Designing a minibinder against RcdA

The binder covers a mostly helical surface of RcdA, the regulator of CtrA degradation from Alphaproteobacteria, where nonpolar side chains lie among polar and charged ones. The binder has 63 residues and presents two helices and a connecting loop.

Target sequence: MTRKEISENEPVDARFLNKSYQEAMALTQDVAHYFEEQYAQPHNYRSEAGDEIFYASESLRISSCLMHVMSWFLVQKGVAAGEITREEAGAPKMRLGAKKICLVDVDPTKGNLPTALMHFLEKSQNLYRQVARMDRMVYGEIEDMDTNPVHQLMDRIQKNDGLD

Starting binder: MKFSPLDSDPTSIRELIEYLIEFSEEADDRVDNFPHYDPPDLIPDFITFLKRVLRAMAREKKK

All structures and effects come from computation, and none was measured in an experiment. Each mutant is compared with the reference, the best design so far. Mutations always refer to the binder.

1. What do p.Ile13Val and p.Ile21Val do? In the first helix, Ile13 touches target Leu74, Gly78 and Glu83, and Ile21 touches target Lys93. Result: The calculation disfavors the mutant and cannot place it reliably. Valine is one carbon shorter, so lost reach is a plausible cause.

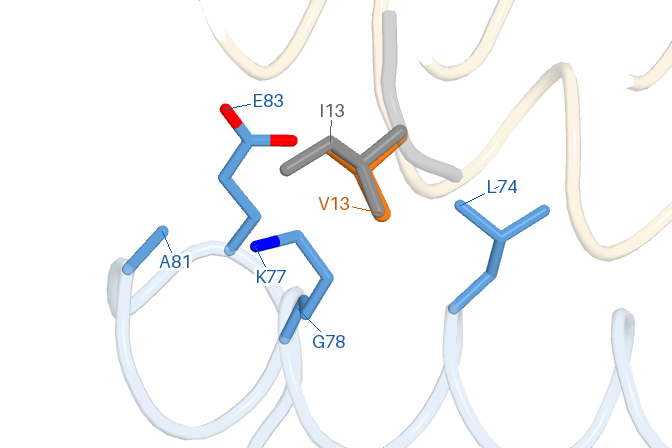
Mutation p.Ile13Val near target Leu74, Gly78 and Glu83, with the old side chain gray, the new one orange and target residues blue. Here and below, any dashes link polar atoms that lie close in one sampled model; some don't hold up in repeat predictions, and the text doesn't count them.

2. How do p.Phe34Tyr and p.Ile47Lys fare? Loop residue Phe34 meets target Ile53, Ala56 and Ser57; Ile47, in the second helix, meets target Phe35 and Glu36. Result: The calculation is essentially indifferent, and the reference stays. Tyr34 loses target Ala56. Lys47 leaves target Phe35 and forms a salt bridge with Glu36 while binder Lys51 loses its own, so one charge pair may simply replace another.

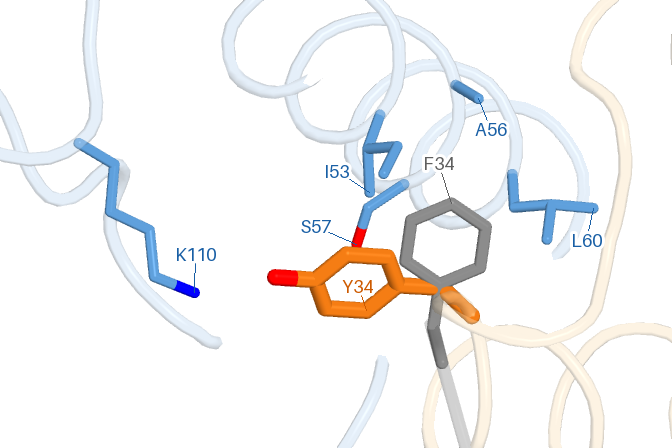
Mutation p.Phe34Tyr near target Ile53, Ala56 and Ser57.

3. What follows from p.Ile21Gln, p.Pro40Arg, p.Ile43Glu and p.Met57Phe? Ile21 touches target Lys93. In the second helix, Pro40 grazes target Tyr45 and Glu52, Ile43 meets target Phe35 and Tyr39, and Met57 meets target Tyr21, Met70 and Leu74. Result: Strongly favored by the calculation, this mutant becomes the reference. Gln21 hydrogen-bonds to the target's Lys93 backbone, Arg40 forms a salt bridge with target Glu52, and Glu43 lies against target Tyr39 and Ala56. Phe57 adds target Met25 to the old contacts. New polar pairings and fuller nonpolar packing may both help, but their shares cannot be separated.

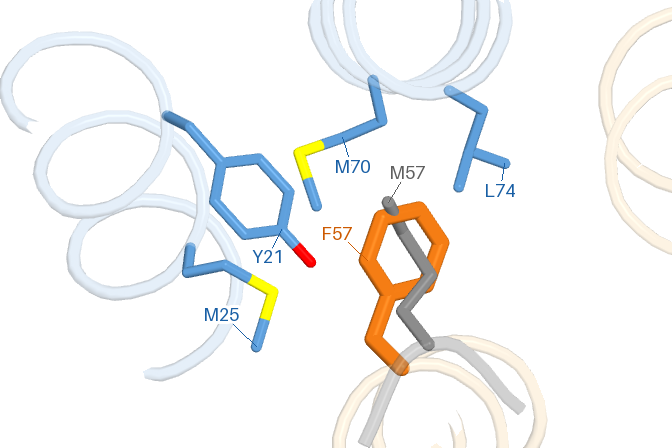
Mutation p.Met57Phe among target Tyr21, Met25, Met70 and Leu74.

4. What about p.Phe23Met, p.Asp32Ser, p.Leu42Phe and p.Pro44Ala? In the first helix, Phe23 rests on target Ser63 and Met67, and Asp32 on target Ile101. Leu42 skims target Leu60, and Pro44 meets target Tyr39. Result: The calculation strongly disfavors them. Phe42 gains firmer contact and Ala44 keeps its partner, but Met23 and Ser32 only brush the target. Losing the broad ring at 23 may contribute.

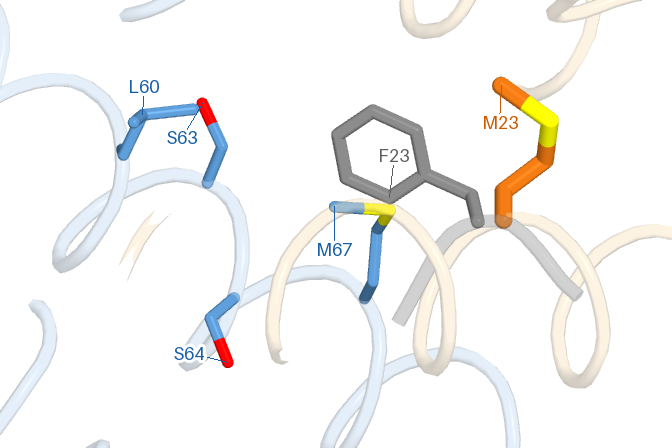
Mutation p.Phe23Met near target Ser63 and Met67.

5. How does the interface take p.Pro39Met, p.Pro44Val, p.Leu50Trp and p.Lys51His? Pro39 touches target Ile53, Ala56 and Ser57, and Pro44 target Tyr39. In the second helix, Leu50 sits among target Ala32, Phe35, Ser63 and Met67, while Lys51 pairs with target Glu36. Result: The set is heavily disfavored by the calculation. Trp50 reaches further, to target Thr28, Val31 and Leu66, and His51 offers a hydrogen bond in place of the salt bridge. Contacts with target Leu60 and Phe54 are lost elsewhere, suggesting that the binder shifts.

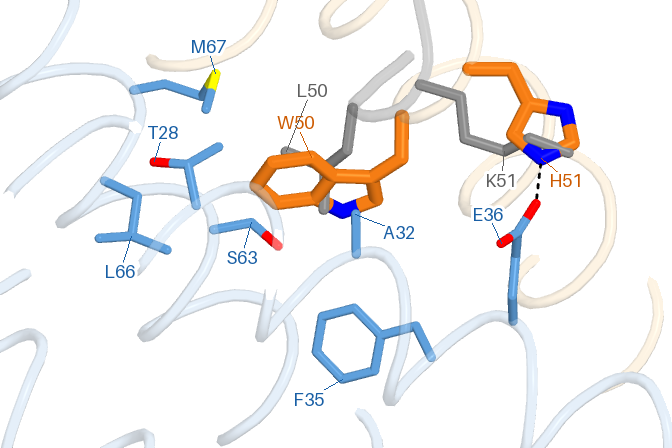
Mutations p.Leu50Trp and p.Lys51His near target Phe35, Glu36 and Met67.

6. What is the effect of p.Arg14Lys with p.Leu20His? In the first helix, Arg14 hydrogen-bonds to the target's Glu83 backbone and forms a salt bridge with its Glu88. Leu20 lies against target Met70 and Ser71. Result: The calculation strongly disfavors the pair and finds no dependable placement. Lysine preserves the charge, so a polar histidine on a largely nonpolar patch is the likelier problem.

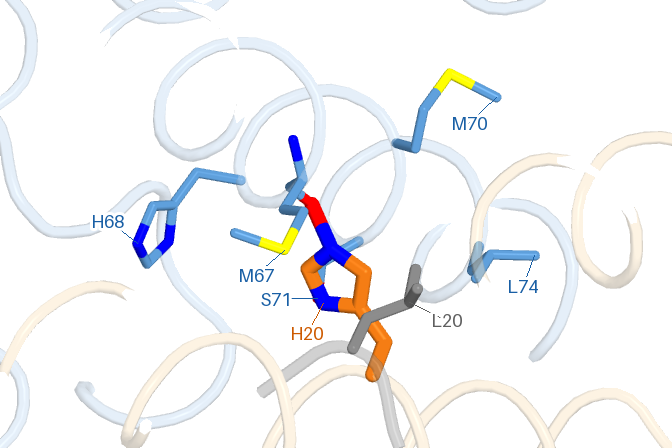
Mutation p.Leu20His near target Met67, Met70 and Ser71.

7. What comes of p.Ser24Thr, p.Phe34Pro, p.Glu43Gln and p.Leu54Ile? Ser24 touches target His68, and Phe34 spans target Ile53, Phe54, Ser57 and Lys110. Glu43 meets target Tyr39 and Ala56, and Leu54 target Thr28 and Gln29. Result: This mutant is disfavored by the calculation by a wide margin. Thr24 adds target Met67 and Ile54 adds target Met25, but Gln43 loses target Tyr39 and Pro34 has no lasting contact. The loop probably misses its aromatic anchor.

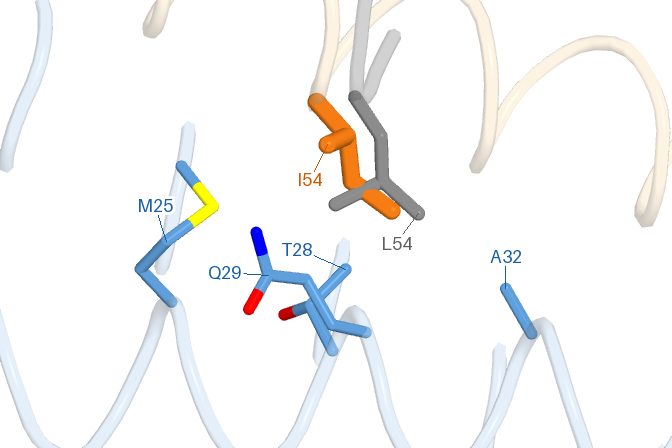
Mutation p.Leu54Ile near target Met25, Thr28 and Gln29.

8. Where do p.Phe23Leu and p.Leu42Val lead? Phe23 rests on target Ser63 and Met67, while Leu42 skims target Leu60. Result: The calculation weighs heavily against them. Leu23 keeps only target Met67, and Val42 grazes target Ala56. Since Leu42 had little contact to lose, the missing ring is the more likely cause.

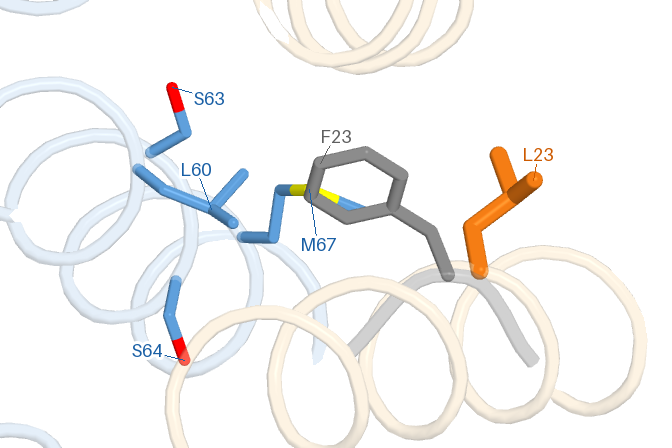
Mutation p.Phe23Leu near target Ser63 and Met67.

9. What happens with p.Arg14Asp, p.Ile17Val, p.Asp32Val and p.Leu50Phe? Arg14 engages target Glu83 and Glu88, Ile17 target Leu74 and Val75, and Asp32 target Ile101. Leu50 sits by target Ala32, Phe35, Ser63 and Met67. Result: The mutant is strongly disfavored by the calculation, and its position on the target is uncertain. Asp14 would face the target's glutamates with a like charge, so repulsion is one plausible cause.

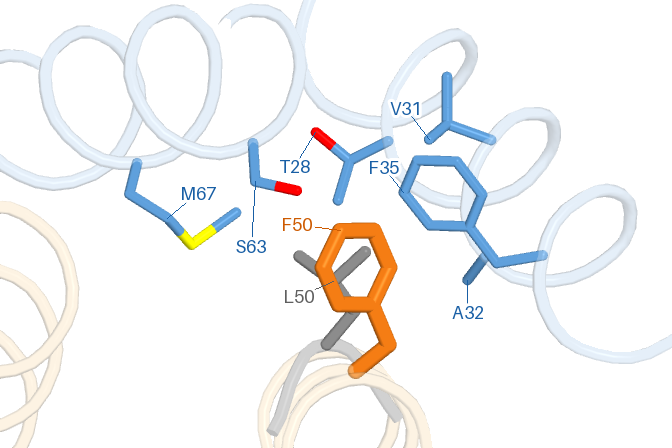
Mutation p.Leu50Phe near target Ala32, Phe35, Ser63 and Met67.

10. How do p.Phe3Val, p.Leu20His, p.Phe23Leu and p.Phe34Ala fare? Phe3, near the binder's N-terminus, touches target Leu60. Leu20 meets target Met70 and Ser71, Phe23 target Ser63 and Met67, and Phe34 target Ile53, Phe54, Ser57 and Lys110. Result: The calculation strongly disfavors this combination. Val3 loses steady contact, Leu23 keeps only target Met67, and Ala34 only target Ser57. His20 hydrogen-bonds to the target's Met67 backbone, which apparently cannot offset the lost nonpolar packing.

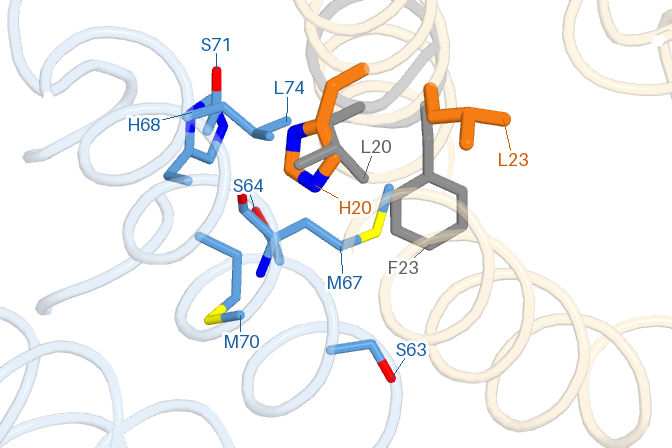
Mutations p.Leu20His and p.Phe23Leu near target Ser63, Met67, Met70 and Ser71.

11. What do p.Arg14Lys and p.Ser24Thr do together? Arg14 engages the target's Glu83 backbone and Glu88, and Ser24 touches target His68. Result: The pair is favored by the calculation and joins the reference. Lys14 gives up the backbone hydrogen bond but keeps the salt bridge and touches target Ile84. Thr24 adds target Ser64 and Met67, perhaps because its methyl group fills a small gap. Neither mutation is tested alone, but lysine at 14 is evidently tolerated, pointing to His20 as the trouble in mutant 6.

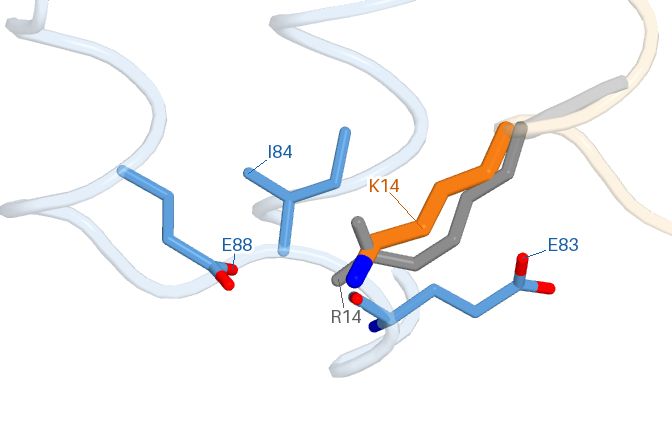
Mutation p.Arg14Lys near target Glu83, Ile84 and Glu88.

12. How does this reference respond to p.Leu20His and p.Phe23Leu? Leu20 now touches target Met67, Met70 and Ser71, and Phe23 covers target Leu60, Ser63, Ser64 and Met67. Result: Strongly disfavored by the calculation, the mutant has no trustworthy placement. These side chains sit a helical turn apart, so changing both probably disrupts one continuous patch.

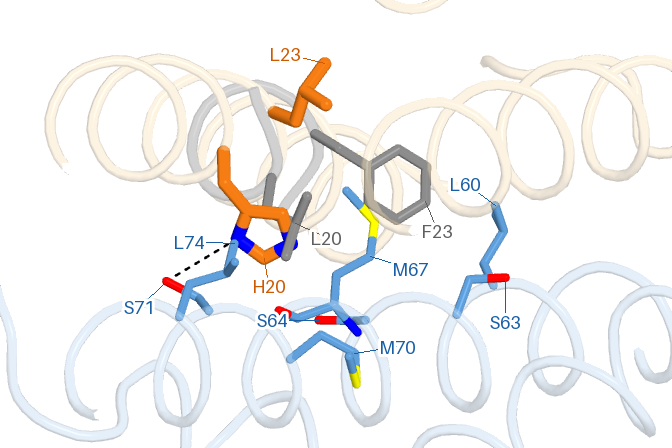
Mutations p.Leu20His and p.Phe23Leu near target Leu60, Met67 and Met70.

13. What about p.Arg40Glu, p.Lys51Phe, p.Leu54Gln and p.Lys61Ser? Arg40 and Lys51 form salt bridges with target Glu52 and Glu36, respectively. Leu54 touches target Thr28 and Gln29, and Lys61 hydrogen-bonds to target Gln22. Result: The calculation disfavors the set sharply. Glu40 only brushes target Tyr39, Phe51 turns to target Ala32 and His33, Gln54 loses target Thr28, and Ser61 bonds to target Tyr21. The vanished salt bridges likely account for part of the loss.

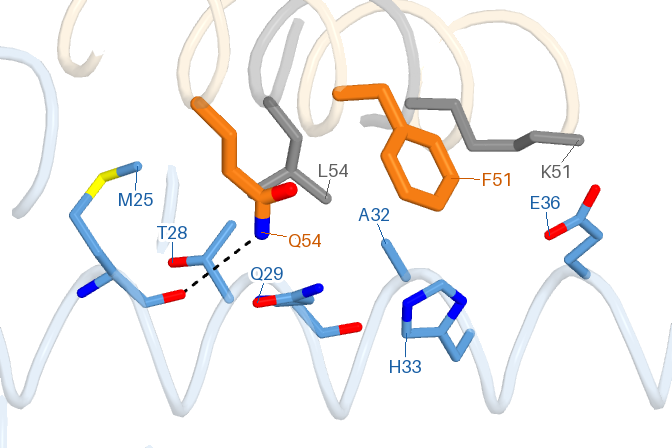
Mutations p.Leu54Gln and p.Lys51Phe near target Thr28, Gln29, Ala32, His33 and Glu36.

14. What follows from p.Leu20His with p.Leu42Val? Leu20 touches target Met67, Met70 and Ser71, while Leu42 skims target Leu60. Result: The calculation strongly disfavors the pair and leaves its placement unresolved. Every His20 mutant fares poorly, suggesting that the target's methionines prefer a nonpolar neighbor, although histidine is never tested alone.

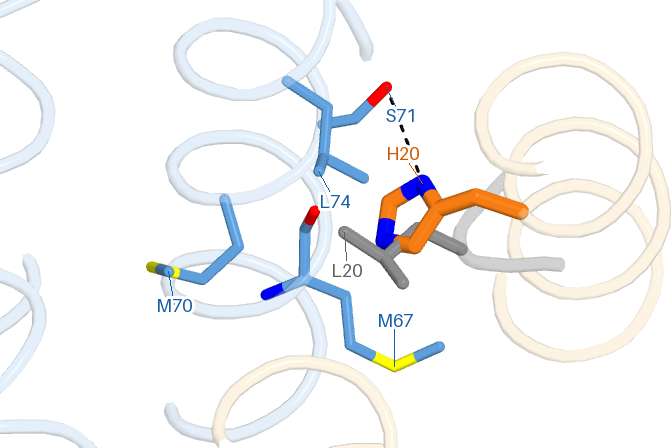
Mutation p.Leu20His near target Met67, Met70, Ser71 and Leu74.

15. What is the effect of p.Asp38Asn and p.Leu50Phe? Loop residue Asp38 touches target Ile53, and Leu50 sits among target Ala32, Phe35, Ser63 and Met67. Result: The mutant is disfavored by the calculation. Asn38 loses steady contact. Phe50 adds target Thr28, but binder Phe23 loses target Leu60 and Ser64. As with tryptophan, extra bulk at 50 may unsettle packing elsewhere.

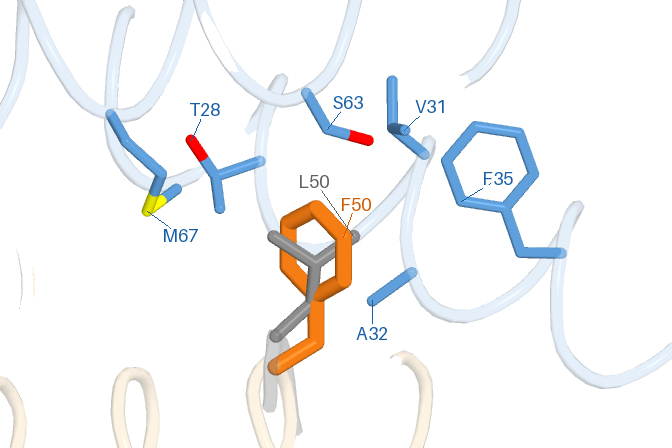
Mutation p.Leu50Phe near target Thr28, Ala32, Phe35 and Met67.

16. How do p.Asp45Val and p.Leu54Ile fare? In the second helix, Asp45 has no lasting target contact, and Leu54 touches target Thr28 and Gln29. Result: The calculation strongly disfavors them. Val45 stays clear of the target, Ile54 adds target Met25, and binder Phe34 loses target Lys110. These contacts do not explain so large a drop; two beta-branched residues might destabilize the helix.

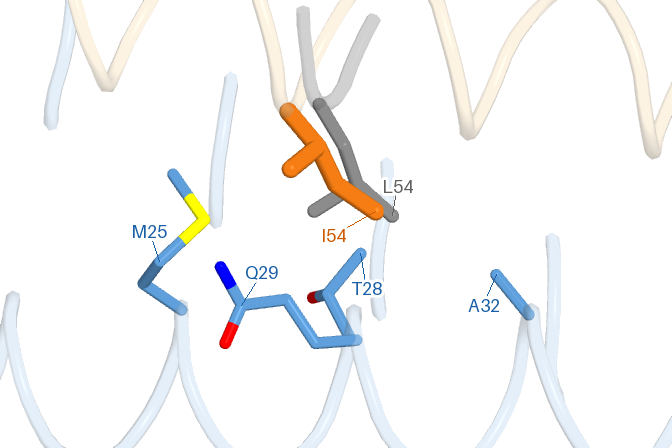
Mutation p.Leu54Ile near target Met25, Thr28, Gln29 and Ala32.

The best design is mutant 11, which carries p.Arg14Lys, p.Ile21Gln, p.Ser24Thr, p.Pro40Arg, p.Ile43Glu and p.Met57Phe. The calculation strongly favors it over the start and models its interface confidently.

Final binder: MKFSPLDSDPTSIKELIEYLQEFTEEADDRVDNFPHYDPRDLEPDFITFLKRVLRAFAREKKK

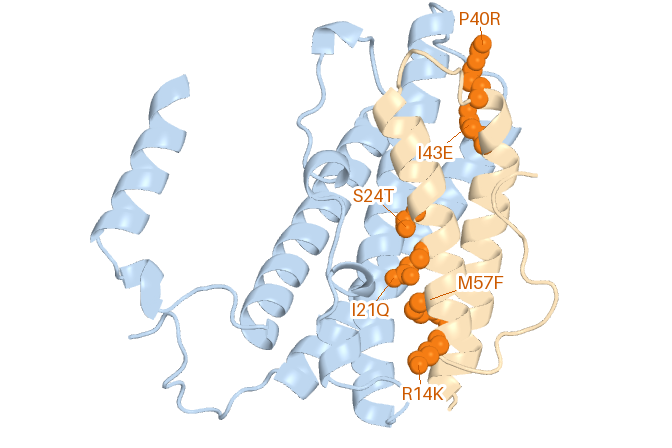
The final complex, with the target pale blue, the binder pale orange and side chains that differ from the start as orange spheres.

What does this target want from a binder? Because the mutations come in groups, preferences at single positions are inferences. The predictions favor a nonpolar core: binder Ile13 and Ile17 against target Leu74, Leu20 and Phe23 around target Met67, and leucines at 50 and 54. They favor aromatic rings at 34, by target Ile53 and Phe54, and at 57, by target Tyr21 and Met25.

Around this core, the predictions favor positive side chains at binder positions 14, 40 and 51, facing target Glu88, Glu52 and Glu36. The best design also has Gln21 bonding to the target's Lys93 backbone, Thr24 beside target His68, and Asp28, never varied, hydrogen-bonding to target Ser64 and His68. Changes to avoid, on the same predictions, are histidine at 20, loss of the ring at 23 or 34, acids at 14 or 40, and bulky aromatics at 50.